Researcher: This site mixes charged side chains, which are costly to bury without partners, with greasy ones that favour being covered. A binder must accommodate both. The target is a nucleotidyltransferase domain protein from Acididesulfobacillus acetoxydans, and the binder is a nanobody, numbered sequentially.

Target: MLAFEAEIADITRQIGERFNPEQVYLFGSCAKGWAHSRSDIDLCIIMPTRDKRVLVRDMLLELNYERDVDIVVYTPEEWSKHSQDPSTFANVIRRTGVKLRG

Starting nanobody: EVQLVESGGGLVQPGGSLRLSCAASGFTFSDYAMAWFRQAPGKEREGVSGIRIRSGSTYYADSVKGRFTISSDNAKNTVYLQMNSLRPEDTAVYYCARSHADSIVGFYADLYDYWGKGTLVTVSS

In silico complex, binder last:
């Protein structure tokens, strides 16, 4: 069972509606079931963008959330290239995360 | 336009010291983390040290702890790697890299979006 399941489902729904990403993964302590009351929700977003920092800023400003949320972004091209390579962080997310969308 | 320019590499005897510099431009320096990676001939690129610019927090590979020190001069947009007690196995091209976020979750190259061209360090008698 995922920690904070209702909160994660709600923020994932908002991300889907407002940004339409190709894929979303949950990673970190929430994905491993080791979350505590002050844990962040760590999300990996796979979608096209010309500027990841702008996309993250826009998401954090437009989404409604009470718990701290950390967002990592890969473009689909980056994800395709890196998620199969054991030396990458994308591969860690693919192996240990929970796919929420896509 | 983002630029990272490394300098300070050279030939040094074992036990010697070098200080590498990475001059950064084209972005808001304090928003990022910076790291040093290295690649020896015939080996895969590996992480050496990283620093979160805003907080000053540092991170080191086990192989360099106690010998190397990363630091920054935020007024000059420059990251330094002080390398002491150098060994032949430290011979490599050293690269400066900028993360696409201000956090470092390890030495995964896909977390870094801009890379310098590198500076060669040779440790040999």
């Amino acid at each position: 069972m995922l920690a904070f399941e209702a909160e994660i489902a709600d923020i994932t729904r908002q991300i889907g509606e407002r940004f339409n990403p190709e894929q979303v993964y949950l990673f970190g302590s929430c994905a491993k079931g080791w979350a505590h009351s002050r844990s962040d929700i760590d999300l990996c977003i796979i979608m096209p963008t010309r500027d990841k920092r702008v996309l993250v800023r826009d998401m954090l400003l437009e989404l409604n959330y009470e718990r701290d949320v950390d967002i990592v972004v890969y473009t689909p091209e980056e994800w395709s290239k890196h998620s199969q390579d054991p030396s990458t962080f994308a591969n860690v997310i693919r192996r240990t995360g929970v796919k929420l969308r896509g | 336009e983002v630029q990272l320019v490394e300098s300070g590499g050279g030939l040094v005897q074992p036990g010697g010291s070098l200080r590498l510099s990475c001059a950064a431009s084209g972005f808001t320096f304090s928003d990022y983390a910076m790291a040093w990676f290295r690649q020896a001939p015939g080996k895969e690129r590996e992480g050496v040290s990283g620093i979160r610019i805003r907080s000053g927090s540092t991170y080191y590979a086990d192989s360099v702890k106690g010998r190397f020190t990363i630091s920054s001069d935020n007024a000059k947009n420059t990251v330094y790697l002080q390398m002491n007690s150098l060994r032949p196995e430290d011979t490599a091209v050293y690269y400066c890299a900028r993360s696409h976020a201000d956090s470092i979750v390890g030495f995964y190259a896909d977390l870094y979006d801009y890379w310098g061209k590198g500076t060669l360090v040779t440790v040999s008698s």

Modeller: None of these binders has been made or tested; structures and outcomes alike are computed. Initially, the binder's CDR1 meets target Arg53 through Asp31 and Tyr32. In CDR3, Val105, Tyr108, Asp110 and Leu111 gather around target Phe89. Each variant is built on, and compared with, the best design so far.

Researcher: What do Ser103Asn and Ile104Met, together in CDR3, do to complex formation?

Modeller: They are predicted to favour it, and both carry forward. Neither old residue has a steady contact. Asn103 hydrogen-bonds to target Asp70 and the Ile71 backbone, and Met104 rests against target Val72, although binder Val105 leaves Phe89. Engaging this strand plausibly helps, but neither swap can take the credit alone.

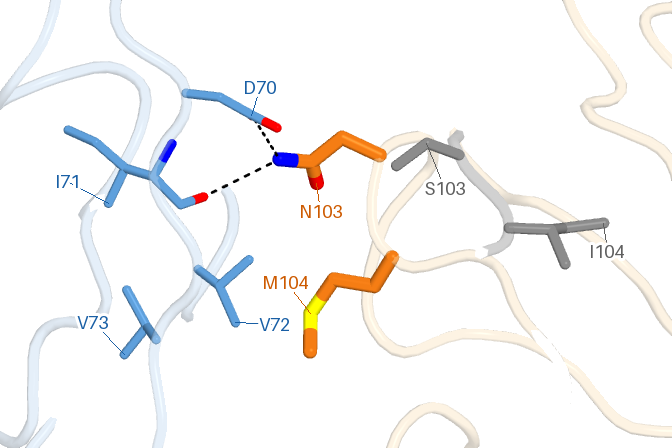
Ser103Asn and Ile104Met beside target Asp70, Ile71, Val72 and Val73, with old side chains gray, new ones orange and target residues blue. Here and below, any dashes link polar atoms that lie close in one sampled model; the description keeps to bonds found in a majority of the models.

Researcher: Is binding higher or lower after Tyr32Glu in CDR1?

Modeller: Higher, by prediction, so Glu32 stays. Tyrosine lies against target Arg53 and hydrogen-bonds to it; glutamate makes a salt bridge, probably a better match for that positive charge. Binder Ser30 and His100 also reach Arg53. That apparently outweighs binder Arg98 approaching the same charge and the loss of the Asp31 bridge and the new Ile71 and Val72 contacts.

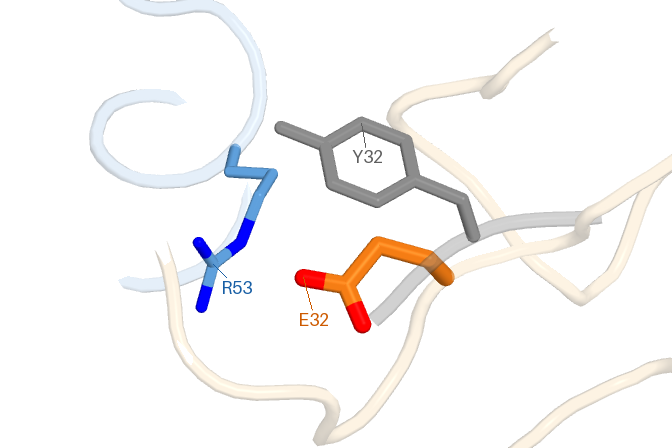
Tyr32Glu beside target Arg53.

Researcher: How would you characterise Tyr114Ser in CDR3?

Modeller: Neutral: predicted binding is essentially unaltered. Neither side chain holds a steady contact with the target, so the ring seems to add little. Tyr114 remains.

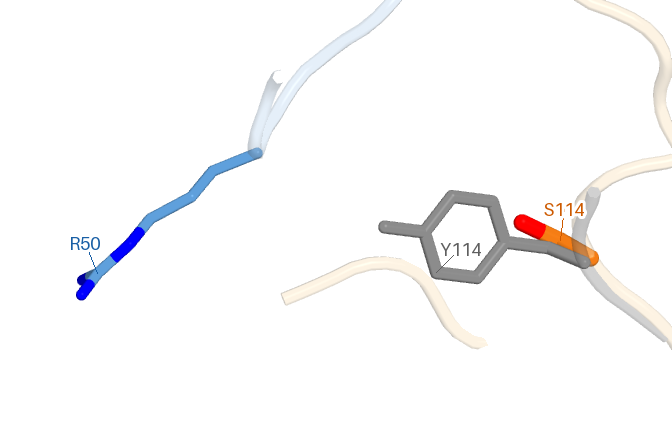
Tyr114Ser near target Arg50.

Researcher: Do Tyr108Lys and Leu111Phe together make a stronger or weaker binder?

Modeller: Far weaker, as modelled, and neither is kept. Tyr108 covers target Ser87, Thr88, Phe89 and Val92, and Leu111 touches Phe89. The variant has no reliable placement on the target. Charge on a greasy patch or crowding by the new ring could be responsible; the pair cannot tell us which.

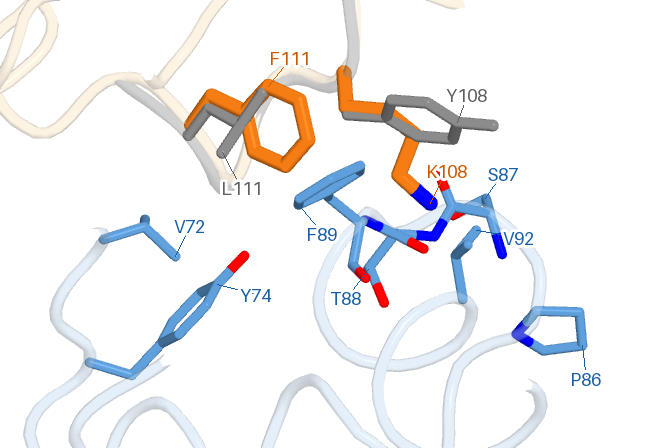
Tyr108Lys and Leu111Phe overlaid on the earlier pose, around target Val72, Tyr74, Thr88, Phe89 and Val92.

Researcher: What happens to complex formation with Asp110Phe?

Modeller: It is predicted to be strongly disfavoured, so Asp110 stays. The aspartate nestles among target Tyr74, His82, Thr88 and Phe89, hydrogen-bonding to Tyr74 and the backbone of Phe89 and Ala90. A phenyl ring cannot replace those bonds, which may explain why no convincing pose emerges.

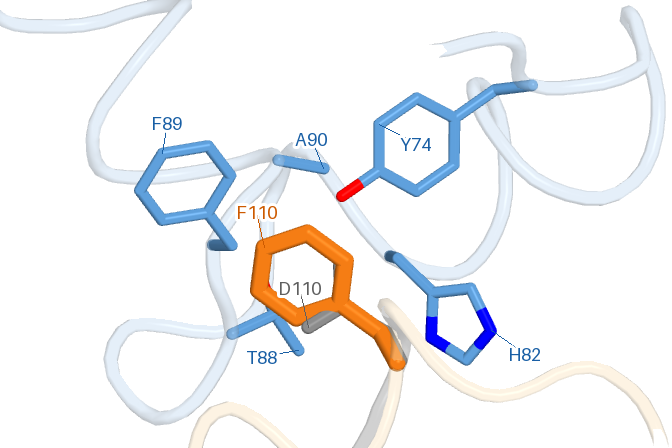
Asp110Phe overlaid on the earlier pose, among target Tyr74, His82, Thr88, Phe89 and Ala90.

Researcher: Is binding higher or lower with Asp110Glu?

Modeller: Lower, the prediction says, and the swap is dropped. Glutamate preserves the hydrogen bonds but loses the packing against target Tyr74 and Phe89, while binder Asn103 releases Asp70. New contacts from binder Thr28 and Leu111 evidently fall short of compensating. Length seems to matter here as well as charge.

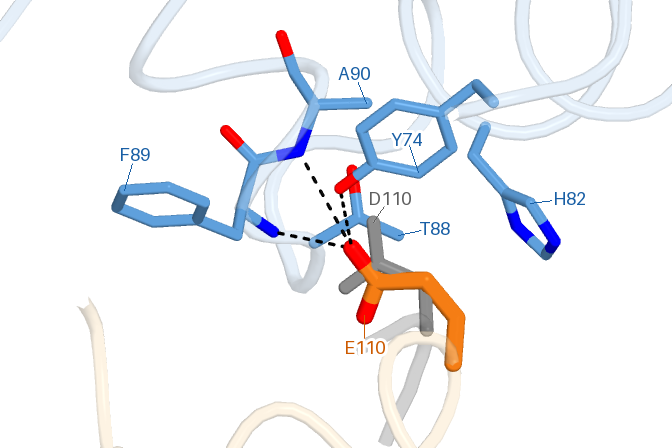
Asp110Glu among target Tyr74, His82, Thr88, Phe89 and Ala90.

Researcher: What is the effect of His100Ile in CDR3?

Modeller: Very unfavourable for predicted binding; His100 is retained. Histidine lies against target Lys52, Arg53 and Val73 and hydrogen-bonds to the Val73 backbone. Isoleucine keeps only Lys52, and the binder shifts, finding other contacts with Arg53. The polar ring probably helps fix the loop against the target's strand.

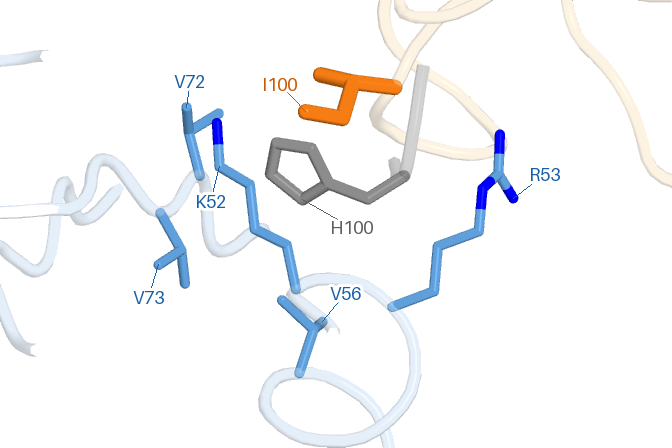
His100Ile beside target Lys52, Arg53, Val56, Val72 and Val73.

Researcher: Would Glu32Trp give a stronger or weaker binder?

Modeller: A weaker one is expected, so Glu32 stands. Tryptophan still touches target Arg53 but cannot form the salt bridge, and binder Asp102 comes near the like-charged target Asp70. With both tyrosine and tryptophan behind glutamate, charge pairing appears more useful here than an aromatic surface.

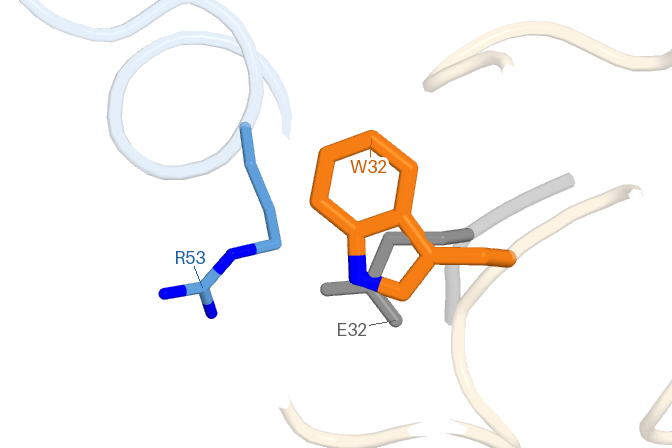
Glu32Trp beside target Arg53.

Researcher: How does Ser30Thr in CDR1 affect complex formation?

Modeller: It is predicted to leave it about the same. Both hydroxyls hydrogen-bond to target Arg53, and the extra methyl brings no apparent benefit. Ser30 remains.

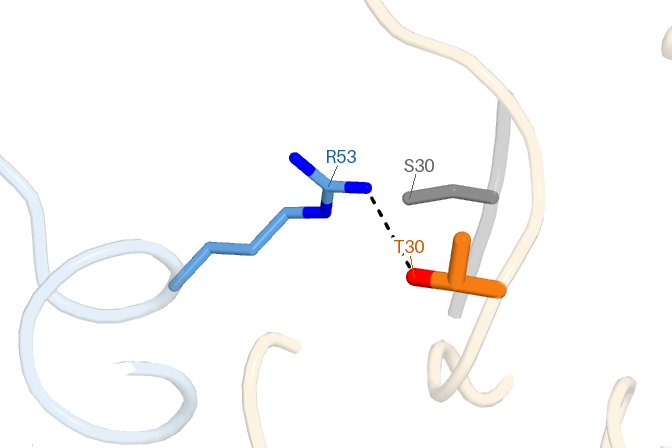
Ser30Thr beside target Arg53.

Researcher: Does Asp110Leu leave binding higher or lower?

Modeller: Much lower in the prediction, and it is set aside. Leucine is close to aspartate in size but cannot hydrogen-bond to target Tyr74 or the nearby backbone, and no dependable pose is found. That suggests filling the space is insufficient without the polar contacts.

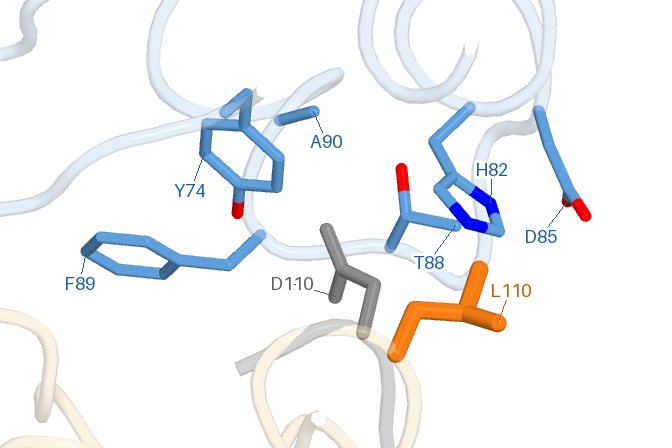
Asp110Leu overlaid on the earlier pose, among target Tyr74, His82, Thr88, Phe89 and Ala90.

Researcher: How would you describe the effect of Asp113Trp in CDR3?

Modeller: Strongly unfavourable for computed binding, so Asp113 stays. Aspartate only grazes target Lys52, whereas tryptophan presses against Lys52 and Arg53. However, binder Ser30 and Glu32 lose their bonds to Arg53, and His100 loses Lys52. The bulky ring seems to displace better partners, while also removing an acid near positive charges.

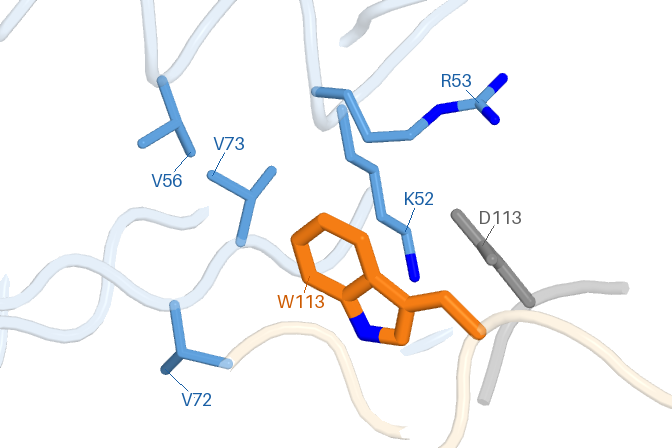
Asp113Trp beside target Lys52, Arg53, Val56, Val72 and Val73.

Researcher: Is the binder stronger or weaker with Tyr108Gln?

Modeller: Much weaker, by prediction, and the swap is discarded. Glutamine keeps target Thr88 and Phe89 but gives up Ser87 and Val92. The binder shifts, and its His100 loses packing against Arg53 and Val73. Tyrosine's broad ring may steady the wider interface.

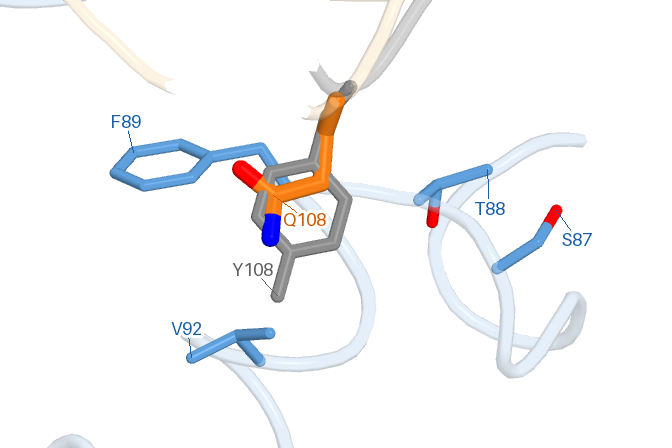
Tyr108Gln beside target Ser87, Thr88, Phe89 and Val92.

Researcher: What does Tyr108Met do to complex formation?

Modeller: It is predicted to disfavour it heavily; Tyr108 is kept. Tyrosine's coverage of the target's Phe89 patch gives way to no trustworthy pose at all. Since both polar glutamine and greasy methionine fall short, the flat, rigid ring is probably what counts.

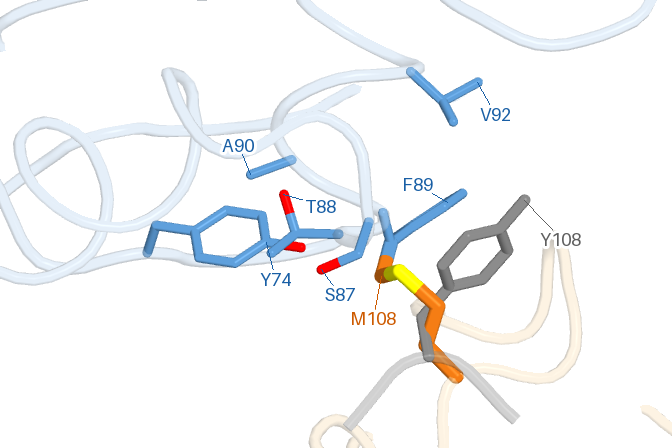
Tyr108Met near target Ser87, Thr88, Phe89 and Val92.

Researcher: Is binding higher or lower after Leu111Asp?

Modeller: Far lower, as computed, so Leu111 remains. Leucine sits against target Phe89, while the aspartate variant cannot be placed with confidence. Trading a nonpolar contact for a charge that prefers water is a likely cause.

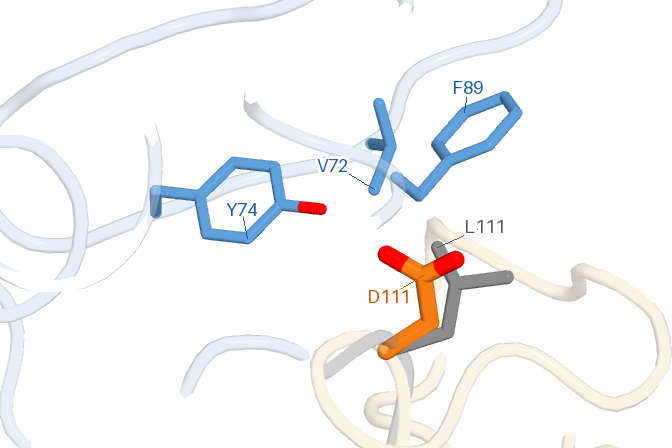
Leu111Asp overlaid on the earlier pose, near target Val72, Tyr74 and Phe89.

Researcher: How would you characterise Ala101Trp in CDR3?

Modeller: Favourable: predicted binding improves, and Trp101 joins the best design so far. Alanine just brushes target Ile71. Tryptophan spreads across Phe27, Asp70, Val72 and Phe89 and hydrogen-bonds to Asp70, although binder Met104 loses its contact with Phe27. The indole seems well suited, offering a wide nonpolar face and an NH for the acid.

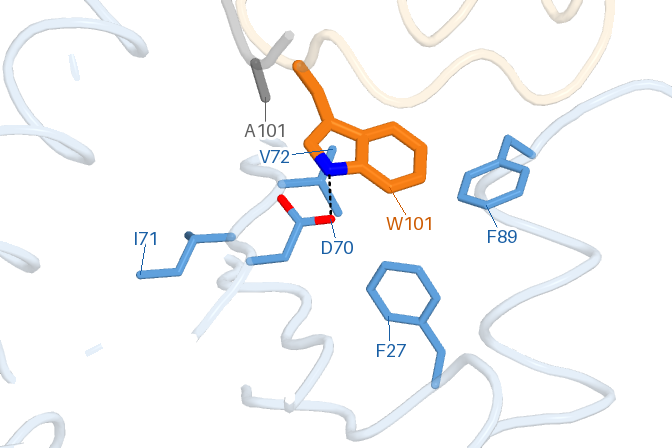
Ala101Trp among target Phe27, Asp70, Ile71, Val72 and Phe89.

Researcher: Does Asn103Asp make a stronger or weaker binder?

Modeller: A far weaker one is predicted, so Asn103 stays. Its amide hydrogen-bonds to target Asp70, whereas aspartate has no lasting contact and probably repels that acid. The pose moves: binder Met104 and Tyr114 gain contacts, but His100 loses Lys52, Arg53 and its bond to the Val73 backbone.

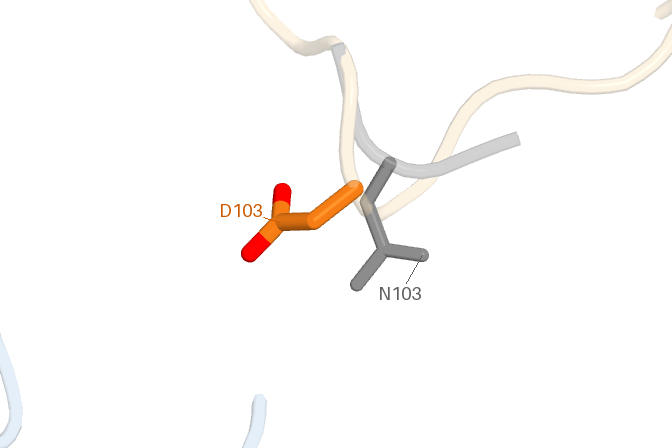
Asn103Asp, with the old binder overlaid on the new pose and no target residue near enough to draw.

Researcher: And complex formation with Ser30Asp?

Modeller: It is predicted to be essentially unaffected, and Ser30 is retained. Serine's hydrogen bond to target Arg53 becomes a glancing contact, with no salt bridge. That bond appears dispensable, and an acid near arginine does not automatically help.

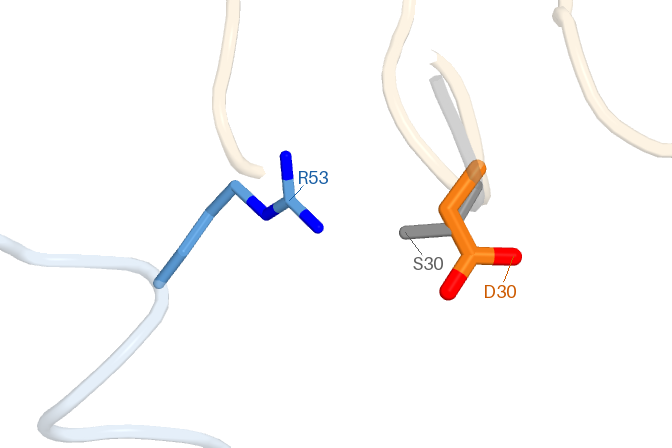
Ser30Asp near target Arg53.

Researcher: Which design comes out best overall?

Modeller: The one carrying Tyr32Glu, Ala101Trp, Ser103Asn and Ile104Met. It is predicted to bind far better than the start, with moderate confidence in its modelled interface.

Final nanobody: EVQLVESGGGLVQPGGSLRLSCAASGFTFSDEAMAWFRQAPGKEREGVSGIRIRSGSTYYADSVKGRFTISSDNAKNTVYLQMNSLRPEDTAVYYCARSHWDNMVGFYADLYDYWGKGTLVTVSS

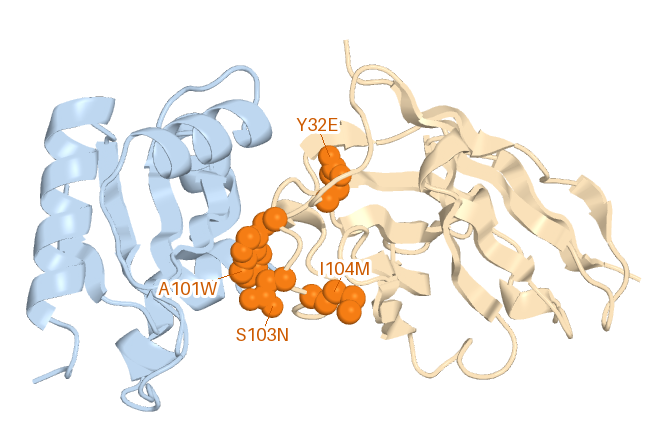
The whole final complex, with the target pale blue, the binder pale orange and side chains that differ from the start as orange spheres.

Researcher: So what does this target want from a binder?

Modeller: Around target Phe89, the predictions favour an aromatic ring at binder position 108, nonpolar leucine at 111 and a short acid at 110 that bonds to Tyr74 and the loop backbone. Along the target's strand, they favour histidine at 100 for the Val73 backbone, tryptophan at 101 to cover Phe27, Val72 and Phe89, and a neutral hydrogen-bond donor at 103 for Asp70. Target Arg53 is best served by glutamate at 32. Binder positions 30 and 114 tolerate the swaps tried.

The predictions argue against greasy or longer side chains at 110, losing the rings at 100 or 108, acids at 103 or 111, and bulk at 113 that disrupts the contacts around Arg53.